# Mutations in a nanobody designed against an Amycolatopsis STAS domain-containing protein

Target, a STAS domain-containing protein from Amycolatopsis: MPSMSVPRPRDSRRRASAAFAVTRTGAASVVTTAGELDATVTDQFAALLADELHRQPRALVCDTSAVEFCAARALTILIDMVADAAAARVPFAVVGRRRAVLRPITALGLEQVLPVHRSVEEALDRLTLSADPSGLDAHGSSRR

Starting binder, a 112-residue nanobody (VHH): EVQLVESGGGLVQAGGSLRLSCVASGIAISELILAWYRQPPGNERDWVATIFREYIAYADSVKGRFTVSRDNAKNTLYLQMNSLEPEDTATYYCWDYRRNIWGQGTLVTVSS

Folding the sequences together gives this model.
Amino acid sequence: MPSMSVPRPRDSRRRASAAFAVTRTGAASVVTTAGELDATVTDQFAALLADELHRQPRALVCDTSAVEFCAARALTILIDMVADAAAARVPFAVVGRRRAVLRPITALGLEQVLPVHRSVEEALDRLTLSADPSGLDAHGSSRR
Amino acid sequence: EVQLVESGGGLVQAGGSLRLSCVASGIAISELILAWYRQPPGNERDWVATIFREYIAYADSVKGRFTVSRDNAKNTLYLQMNSLEPEDTATYYCWDYRRNIWGQGTLVTVSS
Repeated sequence: MPSMSVPRPRDSRRRASAAFAVTRTGAASVVTTAGELDATVTDQFAALLADELHRQPRALVCDTSAVEFCAARALTILIDMVADAAAARVPFAVVGRRRAVLRPITALGLEQVLPVHRSVEEALDRLTLSADPSGLDAHGSSRR
Repeated sequence: EVQLVESGGGLVQAGGSLRLSCVASGIAISELILAWYRQPPGNERDWVATIFREYIAYADSVKGRFTVSRDNAKNTLYLQMNSLEPEDTATYYCWDYRRNIWGQGTLVTVSS
């Protein structure tokens, strides 16, 4: 459905088009994103993901389950994060089920470049299966 | 303003080859996320191939027969189509994902 170009911050100049939250546990840093990842917030989005990556968590997850619009630059940021996280040896996953994120990936045939998981739990299970499950070490292409 | 113009379509016999071009203006082609789509007569548009930085992807139906490339000096994206089949008959479009801009299309007809 077209939706939509989504409104800019209305009369409130302080209201952003998207909200971000970070949850850090021993297993992962989870960046949760909600709303519209448009040009007004994509610099903030990139910086947030980069900052969390630099903390060297055991895994980094970007949860886009509540994203309603995903600008092309936001997709580029996620794809770049796949490469950056691999270079930093931090397992990285994207979570989401909404058309706003899945449709551009399918429309461009990029499913193998940016696999999207259905839930944070699924993403962490997949990242853990690539590593020693008992360890939950910072994982990914590093050794376990 | 960004514009995309396709050319190179025409009539070709099955088994033949054809090269399509998509010339971009208004921005360097190296900065675009570009896809080829095709629309068979009476059907919906189908994804054919994408080029984005070093990533190139193809639809299963064209793998091994079609090749995407670009020439930055000519600001042009190419689709080399080999071993053409009648099922490849379609209007082929170049698409700039970021700006949601389509070219006007170029018709390819593959006769048996």

Residues are numbered sequentially along each chain, not by an antibody scheme. None of these binders was made or assayed, so all structures and binding effects are predictions.

The site was mostly helical, spanning target residues Ala72 to Ala83 and Pro104 to Leu108, with adjoining loop residues. The binder surrounded target Leu108 with Ile33 of CDR1, framework Trp47, Thr50 of CDR2, and Trp95 and Tyr97 of CDR3. Its Tyr37 and Thr50 hydrogen-bonded to the target backbone at Ala107 and Leu108, respectively. Binder Phe52, Arg53 and Tyr55 faced the stretch around target Ile79 and Asp80, and binder Arg98 touched target Ala72.

Each mutant was built on, and compared with, the best design so far, called the baseline. All mutations are in the binder.

## T50L and Y97R

Predicted binding after T50L and Y97R was much weaker. Thr50 had hydrogen-bonded to the backbone of target Leu108, while Tyr97 lay against target Ala72, Leu75, Pro104 and Leu108. The mutant could not be placed reliably on the target. Leucine lacks threonine's hydroxyl, and arginine brings charge to a nonpolar patch, so either change could have been costly. The starting design remained the baseline.

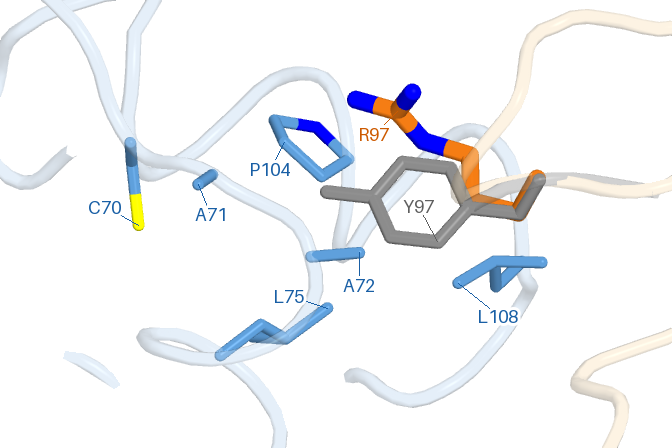
Y97R laid onto the earlier design's pose near target Ala72, Leu75, Pro104 and Leu108, with the old side chain gray, the new one orange and target residues blue. Only one of the repeated predictions is pictured each time, with dashes for its possible hydrogen bonds; the description keeps to bonds found in a majority of the models.

## I33V

Once the I33V mutant was considered, binding was expected to decrease sharply relative to the baseline. Ile33 had rested against target Leu108, and with valine no dependable pose emerged. Valine is only one carbon shorter, and the contacts did not explain so large an effect. The mutation was not kept.

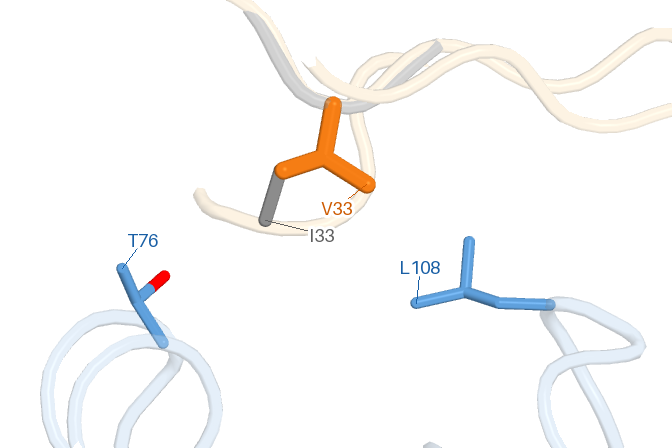
I33V laid onto the earlier design's pose, with target Thr76 and Leu108.

## I33P and F52M

Once I33P and F52M were introduced, the nanobody became a weaker binder in the model. The pose shifted, and Pro33 had no consistent target contact where isoleucine had met Leu108. Met52 still reached target Ile79 but lost the contact phenylalanine had made with Thr76. Proline may have distorted the backbone, or flexible methionine may have covered the helix less well than a ring. Neither was isolated, and both were dropped.

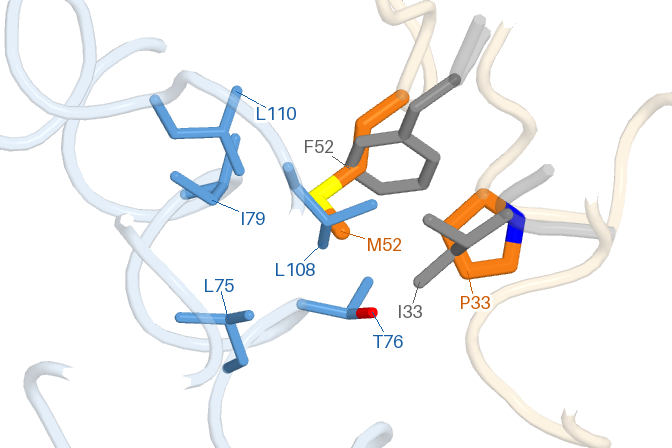
F52M and I33P, with target Thr76, Ile79 and Leu108.

## F52W and R53F

Modelled binding after F52W and R53F was far weaker. Phe52 had covered target Thr76 and Ile79, and Arg53 had formed a salt bridge with target Asp80. The mutant had no trustworthy pose. Phenylalanine cannot pair with a carboxylate, and tryptophan may have been too bulky at position 52, but their effects could not be separated. The baseline was unchanged.

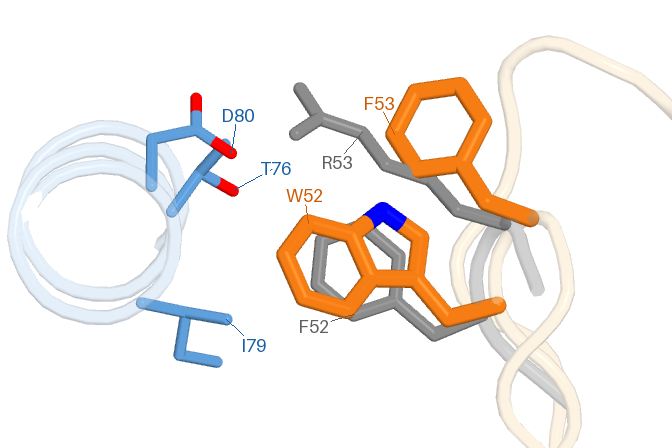
F52W and R53F laid onto the earlier design's pose, with target Thr76, Ile79 and Asp80.

## E54Q

For the E54Q mutant, binding was expected to increase relative to the baseline. Glu54, in CDR2, had made no lasting target contact, and Gln54 only grazed target Ala83. The neighboring binder residue Arg53 now also lay against target Asp80. Removing a negative charge may have eased repulsion from Asp80, or left Arg53 freer to engage it. This mutant became the baseline.

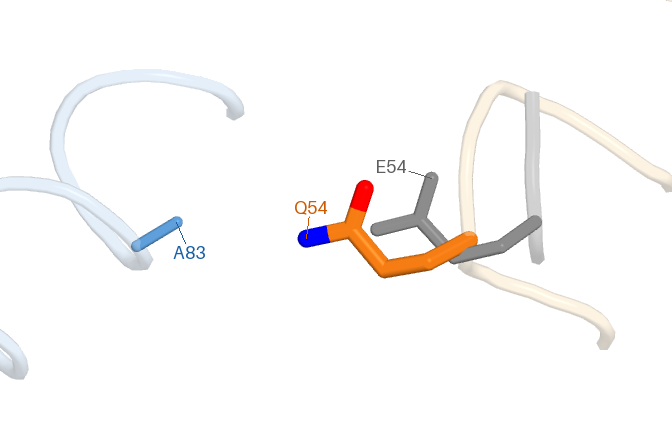
E54Q, with target Ala83.

## I29L and Y55D

With I29L and Y55D introduced, the nanobody was predicted to become a much weaker binder. Ile29, in CDR1, had no regular target contact, whereas Tyr55 had lain over target Ile79 and Val113. No reliable pose was obtained. Replacing a ring on that hydrophobic surface with a short, charged side chain was the likelier cause, although an effect of Leu29 on loop shape could not be excluded. Neither mutation was kept.

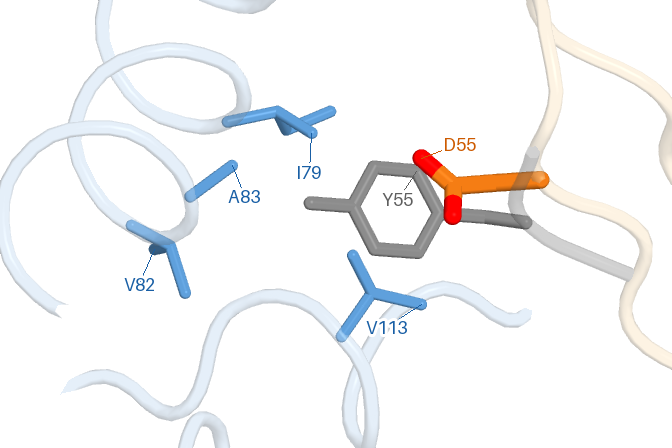
Y55D, with target Ile79, Val82, Ala83 and Val113.

## Y97R

Computed binding after Y97R alone was much weaker. The tyrosine had fitted among target Ala72, Leu75, Pro104 and Leu108, and the arginine mutant again lacked a convincing pose. This mostly nonpolar patch probably offered little to compensate a buried charge. Y97R was thus damaging without T50L, whose own effect remained unknown. The baseline stood.

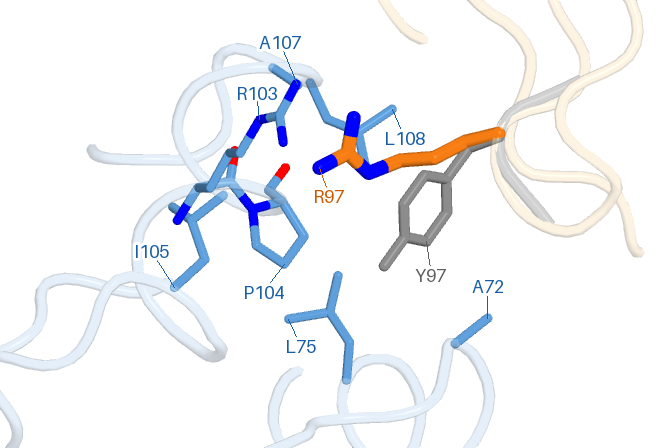
Y97R laid onto the earlier design's pose, with target Ala72, Leu75, Pro104 and Leu108.

## F52Y

Once the F52Y mutant was considered, binding was expected to rise above that of the baseline. Phe52 had contacted target Thr76 and Ile79, whereas Tyr52 lay against Ile79 and Asp80 and hydrogen-bonded to Asp80. Binder Arg53 lost its close packing with Asp80 in this model. Tyrosine appeared to suit the boundary between nonpolar and acidic surface, keeping the ring while adding a hydroxyl for the carboxylate. F52Y joined E54Q in the baseline.

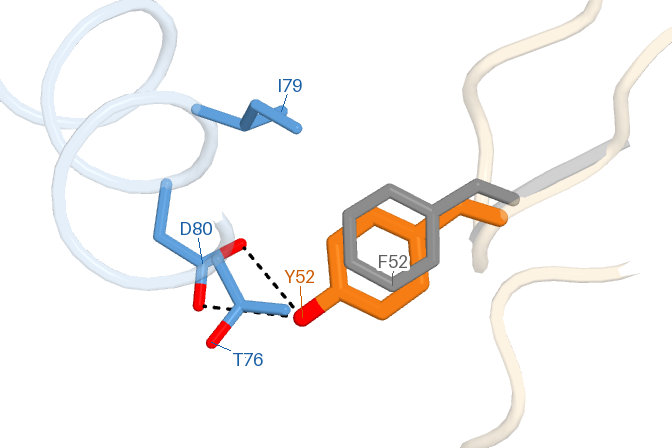
F52Y, with target Thr76, Ile79 and Asp80.

## Y55W

Once Y55W was introduced, the modelled nanobody became neither a clearly tighter nor a clearly weaker binder. Trp55 preserved the tyrosine's contacts with target Ile79 and Val113 and extended to Ala83. The position evidently had room for a larger ring, but the added surface brought no apparent benefit. Tyr55 was retained.

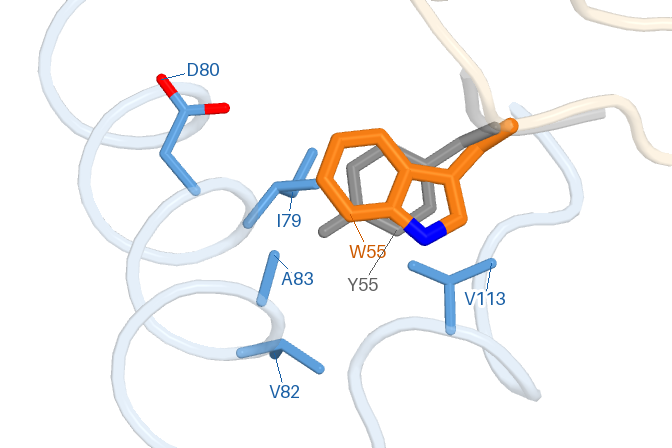
Y55W, with target Ile79, Ala83 and Val113.

## L32A and I33V

Predicted binding after L32A and I33V was stronger. Neither leucine nor alanine at CDR1 position 32 made a persistent target contact. Ile33 had touched target Thr76 and Leu108 in this baseline, and Val33 kept only Leu108, so the contacts did not account for the gain.

I33V alone had fared very poorly in the starting design. A smaller neighbor may have let CDR1 settle differently, but E54Q and F52Y had also been added since, so L32A could not be given the credit. Both mutations entered the baseline.

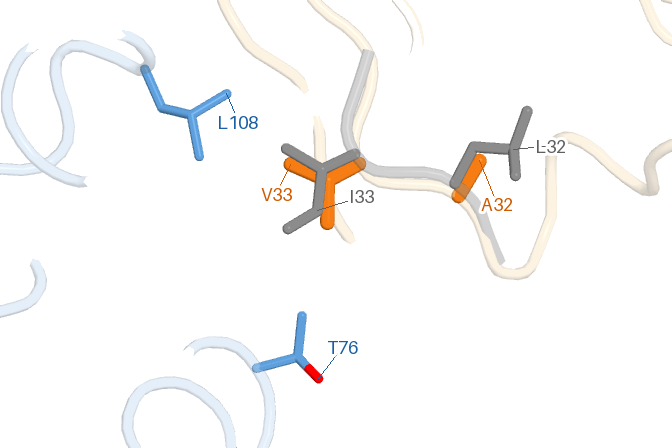
I33V and L32A, with target Thr76 and Leu108.

## E31S and R53K

For the mutant carrying E31S and R53K, binding was expected to stay about level with the baseline. Position 31, in CDR1, had no stable target contact with either side chain. Arg53 both lay against target Asp80 and formed a salt bridge with it in this baseline, and Lys53 kept only the salt bridge. The preserved charge pair was probably sufficient. Neither mutation was adopted.

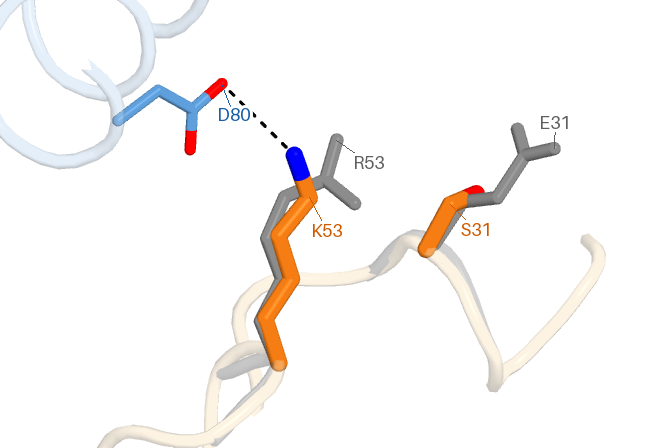
R53K and E31S, with target Asp80.

## Y97M

With Y97M introduced, the nanobody became a far weaker binder by prediction. Met97 kept target Ala72, Leu75 and Leu108, lost Pro104 and gained Thr76 and Leu110 as the pose shifted. Binder Tyr52, Tyr55 and Ala57 picked up target Val113, Gln112 and Gly109, respectively. However, binder Val33 left Leu108, and binder Tyr37 and Trp47 lost their hydrogen bonds to the backbone of target Ala107 and Leu108.

Hydrophobicity alone therefore seemed insufficient at position 97, where the flat ring may have held the whole binder in register. Tyr97 was retained.

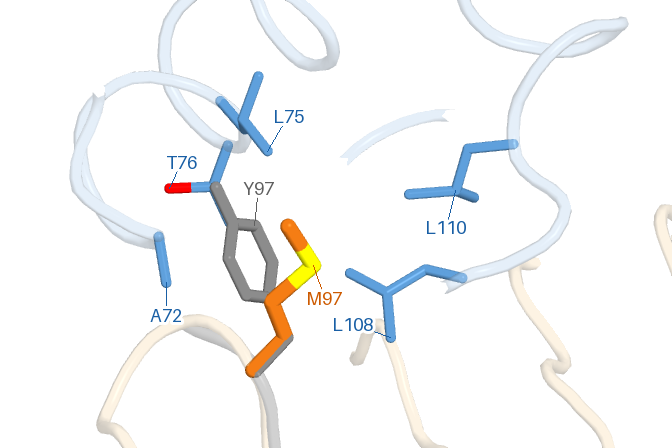
Y97M, with the old binder laid onto the new pose, among target Ala72, Leu75, Thr76, Leu108 and Leu110.

## R53K

Computed binding after R53K alone was about the same. Lysine again maintained the salt bridge to target Asp80 without arginine's additional packing. This suggested that positive charge mattered more than side-chain shape, and that E31S had contributed little to the earlier pair. Arg53 stayed in the baseline.

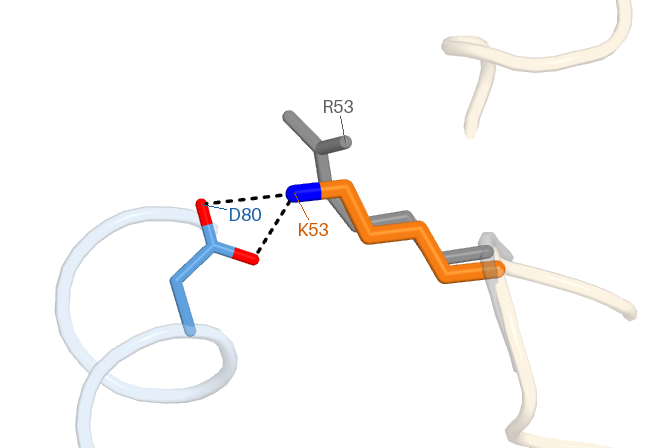
R53K, with target Asp80.

## Y97I

Once the Y97I mutant was considered, binding was expected to fall far below the baseline. Tyrosine had spanned target Ala72, Leu75, Pro104 and Leu108, and with isoleucine the binder found no well-defined pose. A short, branched side chain probably could not cover the same surface. Together with the arginine and methionine results, this pointed to a need for tyrosine's broad ring. The mutation was discarded.

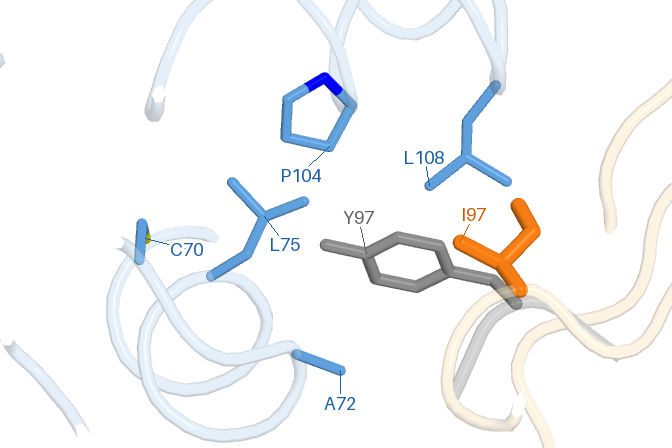
Y97I laid onto the earlier design's pose, with target Ala72, Leu75, Pro104 and Leu108.

## A35G

Once A35G was introduced, the nanobody was predicted to become a much weaker binder. Ala35, at the end of CDR1, had only brushed target Leu108. Gly35 made no sustained contact, and binder Trp95 lost its contact with target Ala107. The methyl group may have supported the surrounding side chains, or glycine may have loosened the backbone. Ala35 was kept.

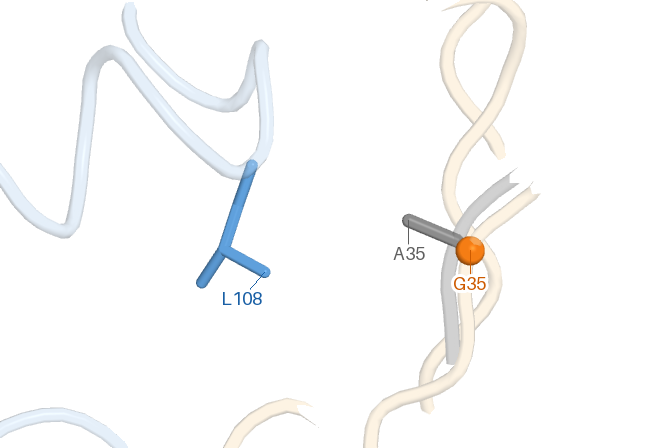
A35G, with target Leu108.

## The resulting design

The best design carried L32A, I33V, F52Y and E54Q. Its interface was modelled with confidence, and its predicted binding was far stronger than that of the starting nanobody.

Final sequence: EVQLVESGGGLVQAGGSLRLSCVASGIAISEAVLAWYRQPPGNERDWVATIYRQYIAYADSVKGRFTVSRDNAKNTLYLQMNSLEPEDTATYYCWDYRRNIWGQGTLVTVSS

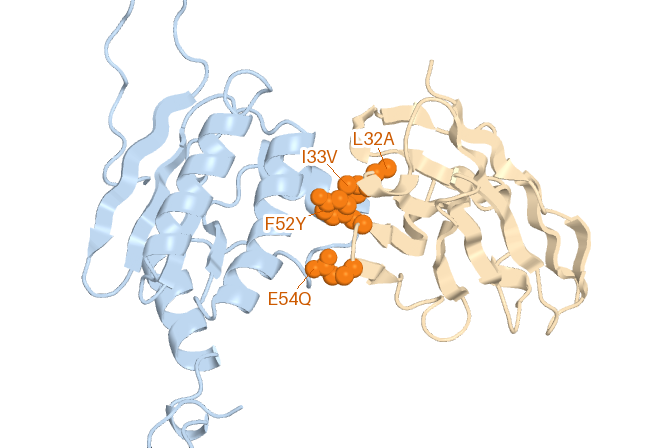
The final complex, with the target pale blue, the binder pale orange and the side chains that differ from the start shown as orange spheres.

## What the target wants from a binder

The predictions favored a close nonpolar enclosure of target Leu108, supplied by binder Val33, Trp47, Thr50, Trp95 and Tyr97, with Ala35 at its edge. Binder Tyr37, Trp47 and Thr50 added hydrogen bonds to the backbone of target Ala107 and Leu108, although none was mutated on its own. Position 97 favored tyrosine over every alternative tried.

Around target Ile79 and Asp80, the predictions favored tyrosine at binder position 52, arginine or lysine at 53, neutral glutamine over glutamate at 54, and tyrosine or tryptophan at 55 to cover target Ile79 and Val113.

They disfavored arginine, methionine or isoleucine at position 97 and glycine at 35. Losing the charge at 53 or placing aspartate at 55 also looked unfavorable, though each was seen only in a double mutant. Valine at 33 was favored only alongside Ala32, Tyr52 and Gln54, so it should not be assumed to transfer to another background.